Nanobody variants against a cyanobacterial rhodanese-like domain protein

Target sequence: MSGINEGIEAAKQPARQATPAPAKFDTVSSASDLKSRLDWGEPALTIIDVRDRDAFNEERIMGAVSMPSEELVDRAPETLEPNRDIYVYGDSDELTSQAAMQLSDAGFKKVSALRGGLPAWKAIGGTTEGRVR

Starting nanobody: QVQLQESGGGLVQAGGSLRLSCAASGSISSLNPMGWYRQAPGKEREFVAAINSNDFIIYADSVKGRFTISRDNAKNTVYLQMNSLKPEDTAVYYCAVWVRRLGEFAYWGQGTQVTVSS

Predicted starting complex, target first:
Amino acid sequence: MSGINEGIEAAKQPARQATPAPAKFDTVSSASDLKSRLDWGEPALTIIDVRDRDAFNEERIMGAVSMPSEELVDRAPETLEPNRDIYVYGDSDELTSQAAMQLSDAGFKKVSALRGGLPAWKAIGGTTEGRVR
Amino acid sequence: QVQLQESGGGLVQAGGSLRLSCAASGSISSLNPMGWYRQAPGKEREFVAAINSNDFIIYADSVKGRFTISRDNAKNTVYLQMNSLKPEDTAVYYCAVWVRRLGEFAYWGQGTQVTVSS
Repeated sequence: MSGINEGIEAAKQPARQATPAPAKFDTVSSASDLKSRLDWGEPALTIIDVRDRDAFNEERIMGAVSMPSEELVDRAPETLEPNRDIYVYGDSDELTSQAAMQLSDAGFKKVSALRGGLPAWKAIGGTTEGRVR
Repeated sequence: QVQLQESGGGLVQAGGSLRLSCAASGSISSLNPMGWYRQAPGKEREFVAAINSNDFIIYADSVKGRFTISRDNAKNTVYLQMNSLKPEDTAVYYCAVWVRRLGEFAYWGQGTQVTVSS
């Protein structure tokens, strides 16, 4: 069946309001997952940098909070709201995973390890902050 | 003073399944995270999966959807159900218990060989 609507209802192809599903919040997230949520303007995200303070001061994901891994469990309950989505990153995926599990052990329910850390964030054009430029 | 006893390794054809077990004993808290690593010949040891006592679970991308980690907290035992096995999963699989120290905090088992043939 071909008719006037065959291919021509380009003006009428149902333009879907393409509302892409938000990136799901898993125990591991990519830099793209985080950037997508930030680009959509989601306000209830927390980004925790568990590297040492010198690394944080030099360069970090924009908006990250410094909580080096040895201080994390003591300081997170004082500072962080327990039900916010928390992304954590460190110097390696293994250290990042350990930090995410420490936060879970401390009672935080929504924690995600950010795969690839700052390097992966930079590789996709994520905005950083830092001391020196 | 922690002992980790792994079992369940062996030879399996591609597409098959294996279930690994690891029991931790000694002076370890049931709250410590446990997990699995693997090392193929000529390669560095790599993370596979880990679980804490609250069932917070992390998988490496290469195994997500195929492997399932679970834990019996009362026995400090972790299991790794490995489905849809591929030749590249061939490795010695090590159980680990994470302890809190500067960045490299694990007790390791002796390892169990998993060999996946085509």

The site centred on a target helix running from D93 to D105, flanked by strand residues V111 and A113 and loop residues T27, V28 and R115. In the starting design, binder P33 (CDR1), A50, F56 and I58 (CDR2) and W98 (CDR3) surrounded target M101, while framework Y37 and D61 reached target E94 and R115. Numbering is sequential along each chain, not an antibody scheme. All structures and effects on binding were computed, and none was measured. Edits are in the binder, and each variant was built on and compared with the template, the best design up to that point.

The F56Y/R100M/F105I variant was predicted to reduce binding sharply relative to the template. Binder F56 had packed against target T27, A100, M101, S104 and V111, while CDR3 residues R100 and F105 only grazed target Q102 and Q98. The variant had no reliable binding position, and the edits could not be judged separately.

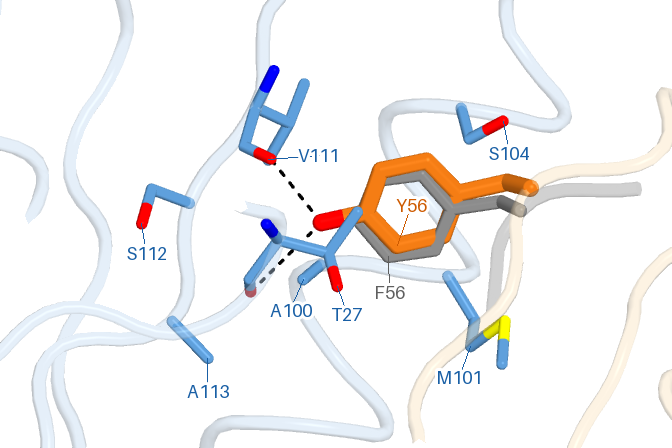
F56Y near target T27, A100, M101, S104 and V111, with the old side chain gray, the new one orange and target residues blue. Each close-up shows one of several predicted models, with close polar atoms joined by dashes; only those that persist from model to model count as bonds in the text.

It would seem that P33L/A50S/I51L left computed affinity far lower. Binder P33 and A50 had rested on target M101, which I51 only brushed, and the variant could not be placed with confidence. A larger residue at 33 or a hydroxyl at 50 may have suited the nonpolar methionine poorly.

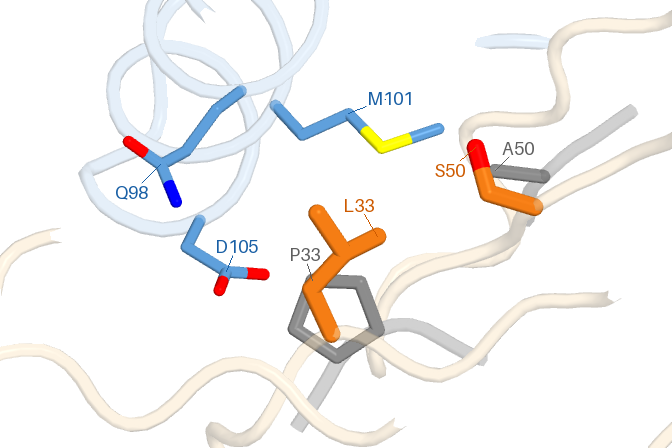
P33L and A50S near target Q98, M101 and D105.

Taken on its own, F56Y appeared to disfavor predicted binding strongly. One added hydroxyl was enough to leave the complex unsettled, so this edit could account for the first variant's result. The largely nonpolar patch around target A100, M101 and V111 may have lacked room or a partner for that group.

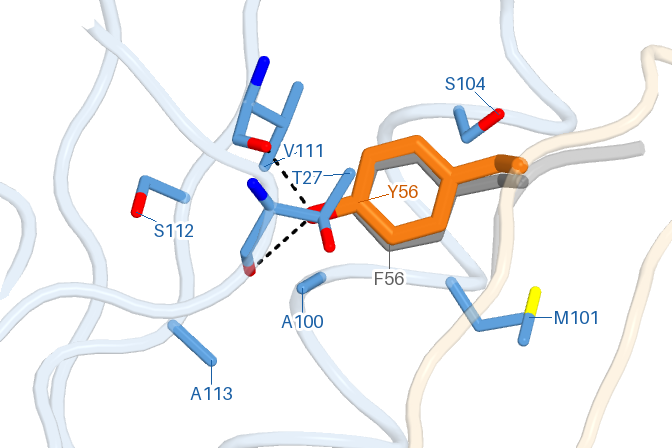
F56Y near target T27, A100, M101, S104 and V111.

The N54V/W98F variant's predicted affinity probably sank below the template's. Binder N54, in CDR2, had hydrogen-bonded to the backbone of target S104, and W98 had lain across target S97, Q98 and M101. Valine cannot make that bond and phenylalanine covers less surface, but no dependable arrangement emerged to show whether either mattered.

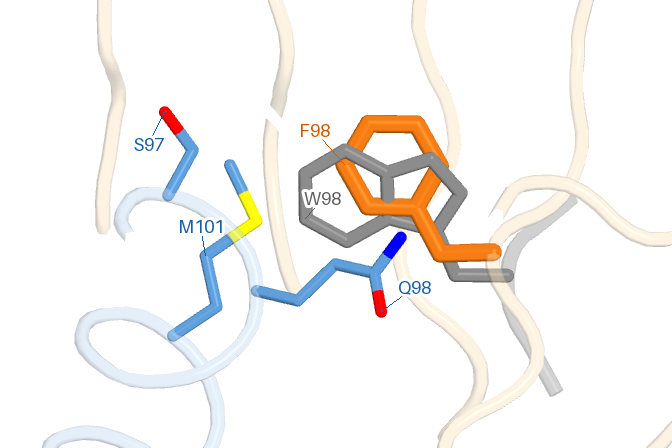
W98F near target S97, Q98 and M101.

What I51L/F56H/Y59D did to modelled binding was reduce it greatly, with no clear docking. In CDR2, I51 and Y59 had been marginal contacts to target M101 and V28. That made histidine the likeliest cause, since it, like tyrosine, brought polar atoms into the patch that F56 had filled.

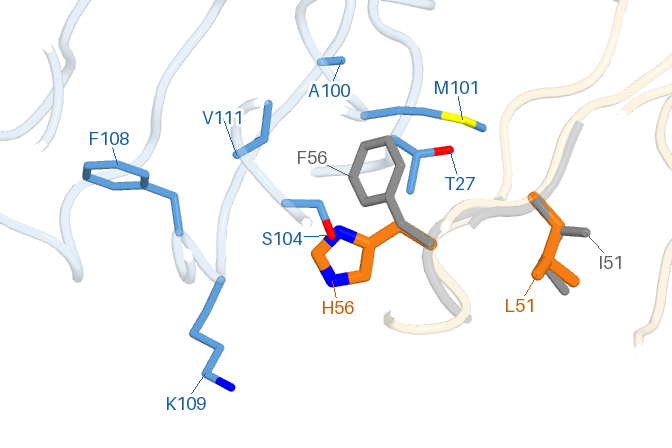
F56H and I51L, laid onto the earlier design's pose, near target T27, A100, M101, S104 and V111.

P33I/F105I seemed to leave predicted affinity lower, and the binder's position became uncertain. Isoleucine replaced both the compact proline against target M101 and the ring beside target Q98. Losing proline's rigidity may have altered CDR1, although the edits were not separated.

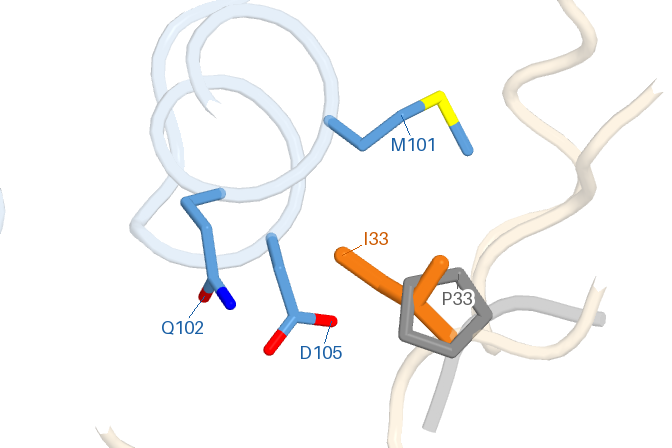
P33I near target M101, Q102 and D105.

Taken together, N54H/W98F appeared to disfavor computed binding heavily. The edits again altered the binder's contacts with the backbone of target S104 and the helix around M101. Histidine fared worse than valine alongside F98, perhaps through its bulk, but no trustworthy complex was available to check.

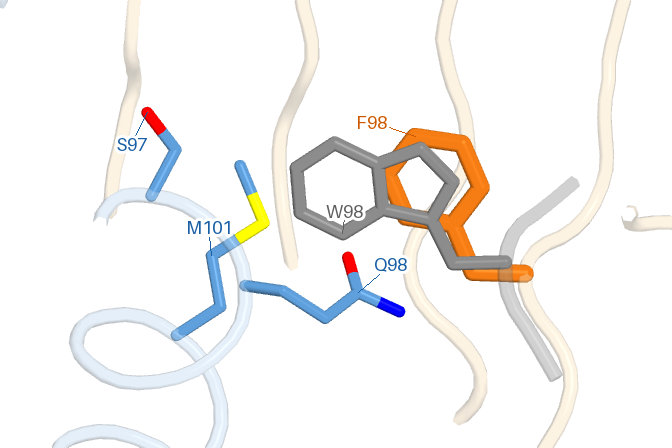
W98F near target S97, Q98 and M101.

The I58W variant's modelled affinity probably fell far below the template's. Binder I58 had fitted among target V28, S97 and M101, between a loop and the helix. Tryptophan gave no stable placement, which suggested that the space was too small for it.

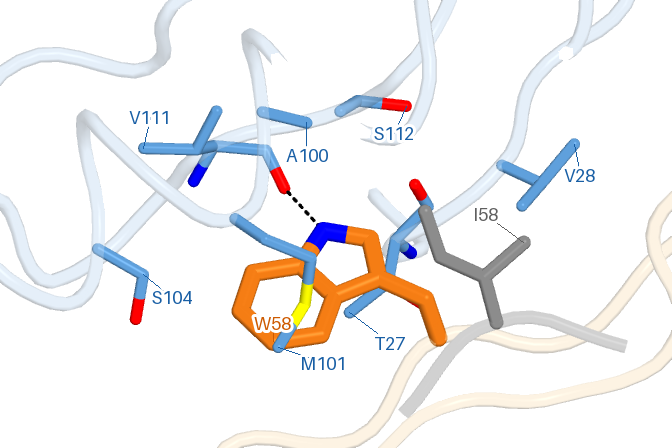
I58W near target T27, V28, A100 and M101.

The predicted effect of N54V/W98F/E104R was to improve binding, and all three edits entered the template. Binder V54 gave up the hydrogen bond to target S104, and F98 packed on target M101 and Q102. Binder R104 only skimmed target Q98, where the CDR3 glutamate had made no lasting contact. Elsewhere, target D105 gained packing from binder P33 and a salt bridge from binder R100. Because N54V/W98F alone had lost ground, E104R made the difference in this background. Its direct contact explained little, but exchanging a negative charge for a positive one plausibly suited a helix carrying D93, E94 and D105.

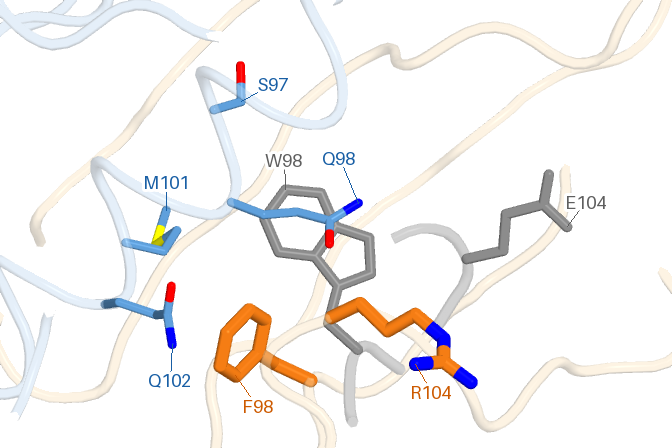
W98F and E104R near target S97, Q98, M101 and Q102.

It would seem that F98W/L102I left expected affinity much lower, with no convincing bound arrangement. Binder L102, in CDR3, had no regular contact, whereas F98 had sat on target M101 and Q102. The original tryptophan may no longer have fitted the adjusted interface, though an effect of L102I on loop shape remained possible.

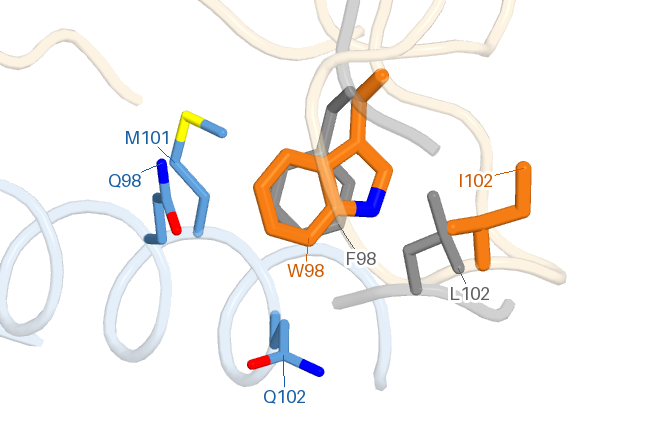
F98W and L102I near target Q98, M101 and Q102.

As a set, I57S/I58S/R100A appeared to disfavor predicted binding severely, and the docking was unresolved. Binder I58 had packed on target V28 and S97, and R100 had paired with target D105, roles that serine and alanine were ill suited to fill. Binder I57 had bonded to target T27 through its backbone, which serine could in principle still do.

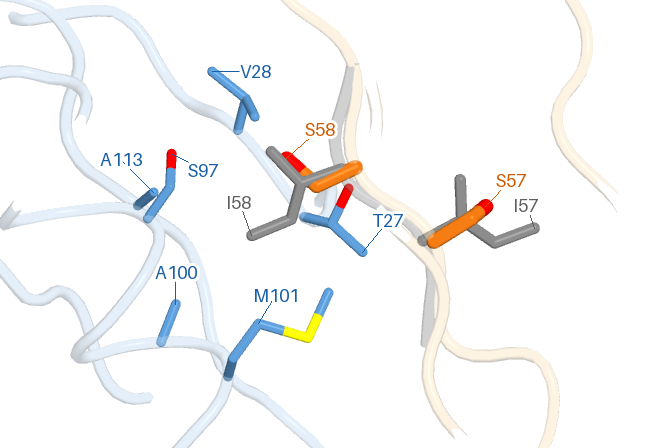
I58S and I57S, laid onto the earlier design's pose, near target T27, V28, S97 and M101.

The P33G/I51V/F105L variant's computed affinity probably dropped far below the template's, with no secure placement. Binder P33 had contacted target M101 and D105, while I51 and F105 were peripheral. Glycine removes packing surface and frees the backbone, so it may have contributed to the loss.

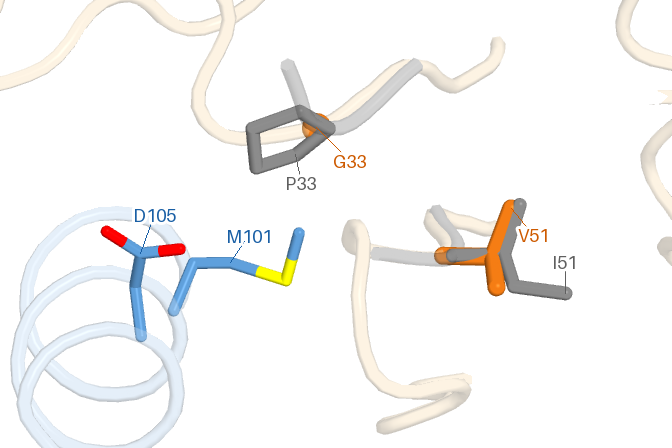
P33G and I51V near target M101 and D105.

What I51L/V99D did to predicted binding was improve it, and both edits were carried forward. Binder L51 brushed target M101 just as isoleucine had, and CDR3 position 99 had no persistent contact before or after. Binder F105 gained a backbone hydrogen bond to target Q98. A small shift in CDR3 was conceivable, but the edited residues' contacts did not explain the gain.

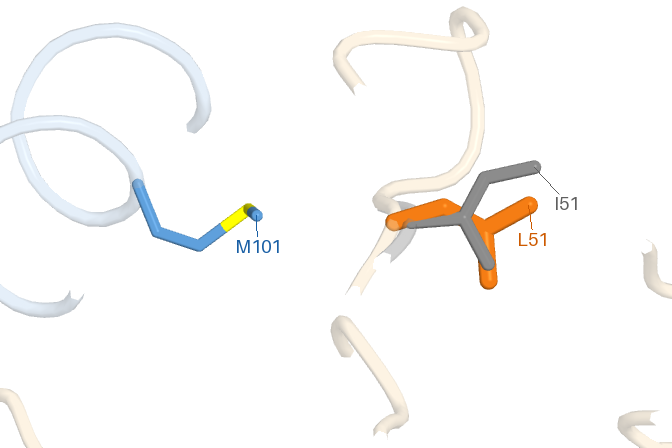
I51L near target M101.

A50I seemed to leave modelled affinity higher, and it joined the template. Alanine had by then only grazed target M101, whereas isoleucine packed on both S97 and M101, apparently filling a gap with nonpolar surface. Binder F105 also came to rest on target M101, while losing its backbone bond to target Q98.

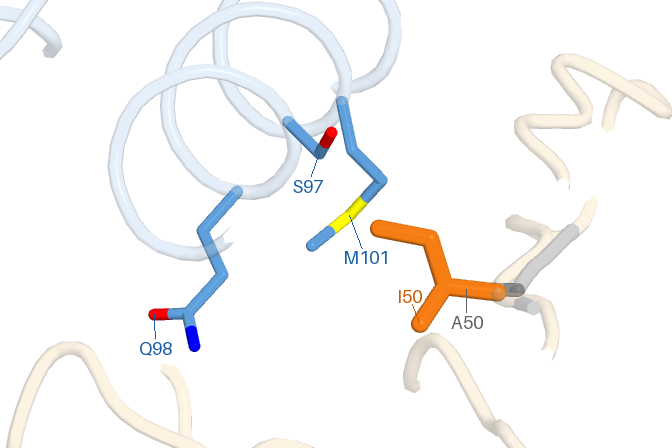
A50I near target S97, Q98 and M101.

In combination, P33W/F98L appeared to disfavor computed binding markedly, leaving the complex poorly defined. Both binder residues had packed on target M101, and F98 also on Q102. Tryptophan may have crowded the methionine, while leucine removed a flat aromatic face.

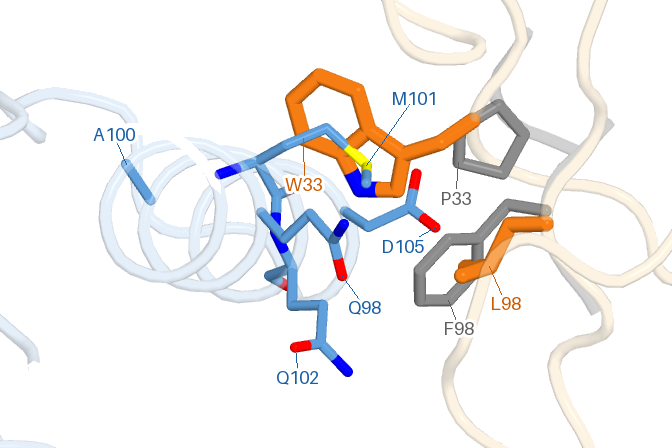
P33W and F98L, laid onto the earlier design's pose, near target Q98, M101, Q102 and D105.

The F98H/F105Y variant's predicted affinity probably sank far below the template's. Both binder phenylalanines had packed on target M101, and neither replacement did. Binder H98 merely grazed target Q102, Y105 did the same at target Q98, and framework F47 lost its packing on target E94. More polar rings seemed a poor match for the methionine.

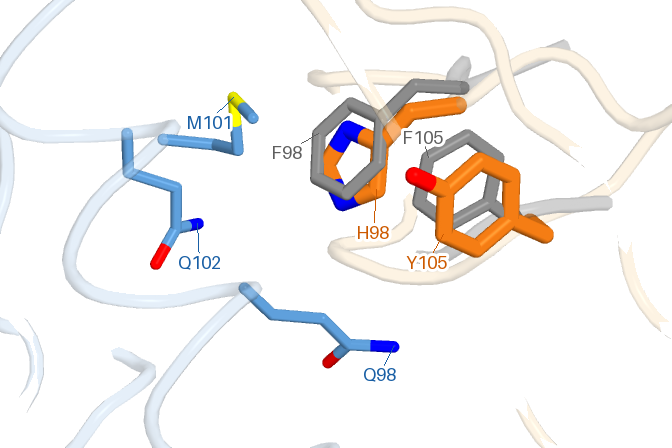
F98H and F105Y near target Q98, M101 and Q102.

The computed effect of I50W was to reduce binding greatly. Tryptophan kept isoleucine's contacts with target S97 and M101 and extended to E94 and Q98, but binder N52 lost its packing on M101. The wider reach did not help, probably because the large ring disturbed the fit of its neighbours.

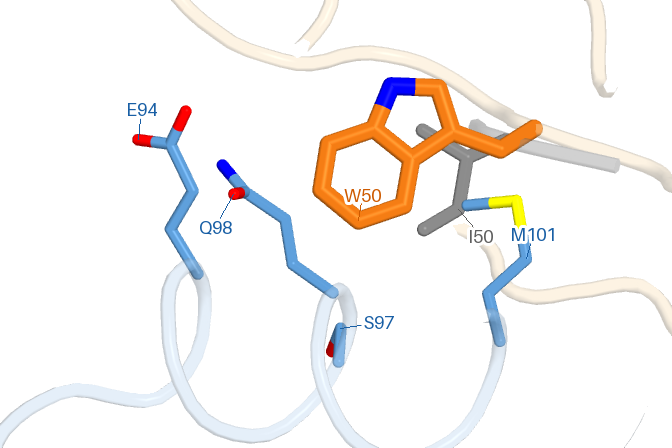
I50W near target E94, S97, Q98 and M101.

It would seem that F56G/I58E/F98W left predicted affinity far lower, with no credible docking. The edits removed the ring lying on target A100, M101 and V111, put a charge beside target V28, and enlarged the residue facing target M101 and Q102. Any of these could have been responsible.

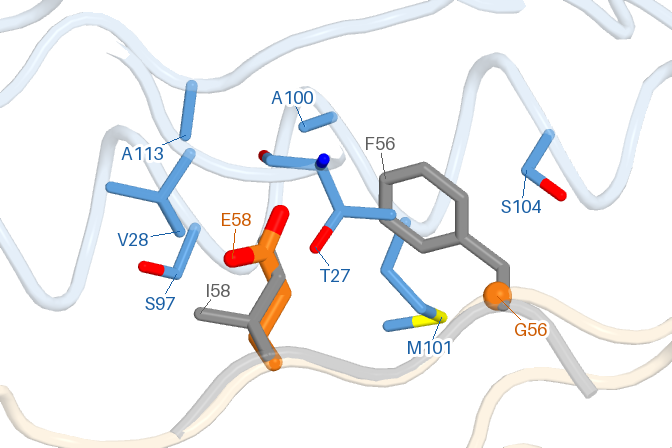
I58E and F56G, laid onto the earlier design's pose, near target T27, V28, S97, A100 and M101.

The best design carried A50I/I51L/N54V/W98F/V99D/E104R. It was predicted to bind far better than the start, with moderate confidence in its modelled interface.

Its sequence: QVQLQESGGGLVQAGGSLRLSCAASGSISSLNPMGWYRQAPGKEREFVAILNSVDFIIYADSVKGRFTISRDNAKNTVYLQMNSLKPEDTAVYYCAVFDRRLGRFAYWGQGTQVTVSS

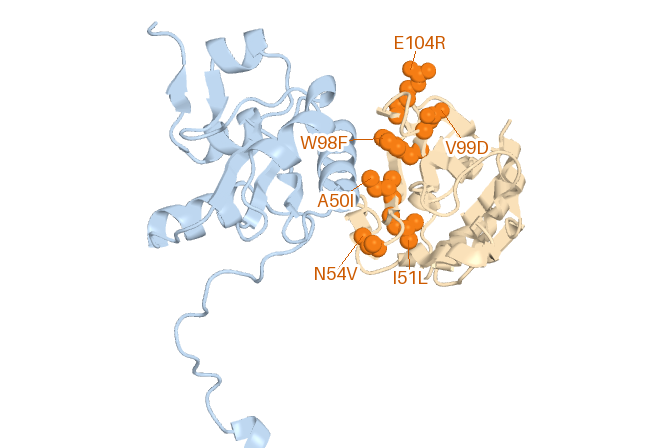
The whole final complex, with the target pale blue, the binder pale orange and side chains that differ from the start as orange spheres.

Overall, the predictions favored a close nonpolar fit around target M101. Single edits gave the clearest evidence: phenylalanine over tyrosine at binder 56, isoleucine over both alanine and tryptophan at 50, and isoleucine over tryptophan at 58. Combined edits also supported keeping binder P33, F98 and F105, with less certainty about each.

Around that core, the predictions favored arginine over glutamate at binder 104, and the best model paired binder R100 with target D105. It also retained contacts from binder Y37 and F47 to target E94, N52 to target S104, D61 to target R115, and the I57 backbone to target T27, none of which was tested in isolation. The changes to avoid, on these predictions, were more polar rings beside target M101, tryptophan at binder 50 or 58, and stripping back the hydrophobic side chains of CDR2.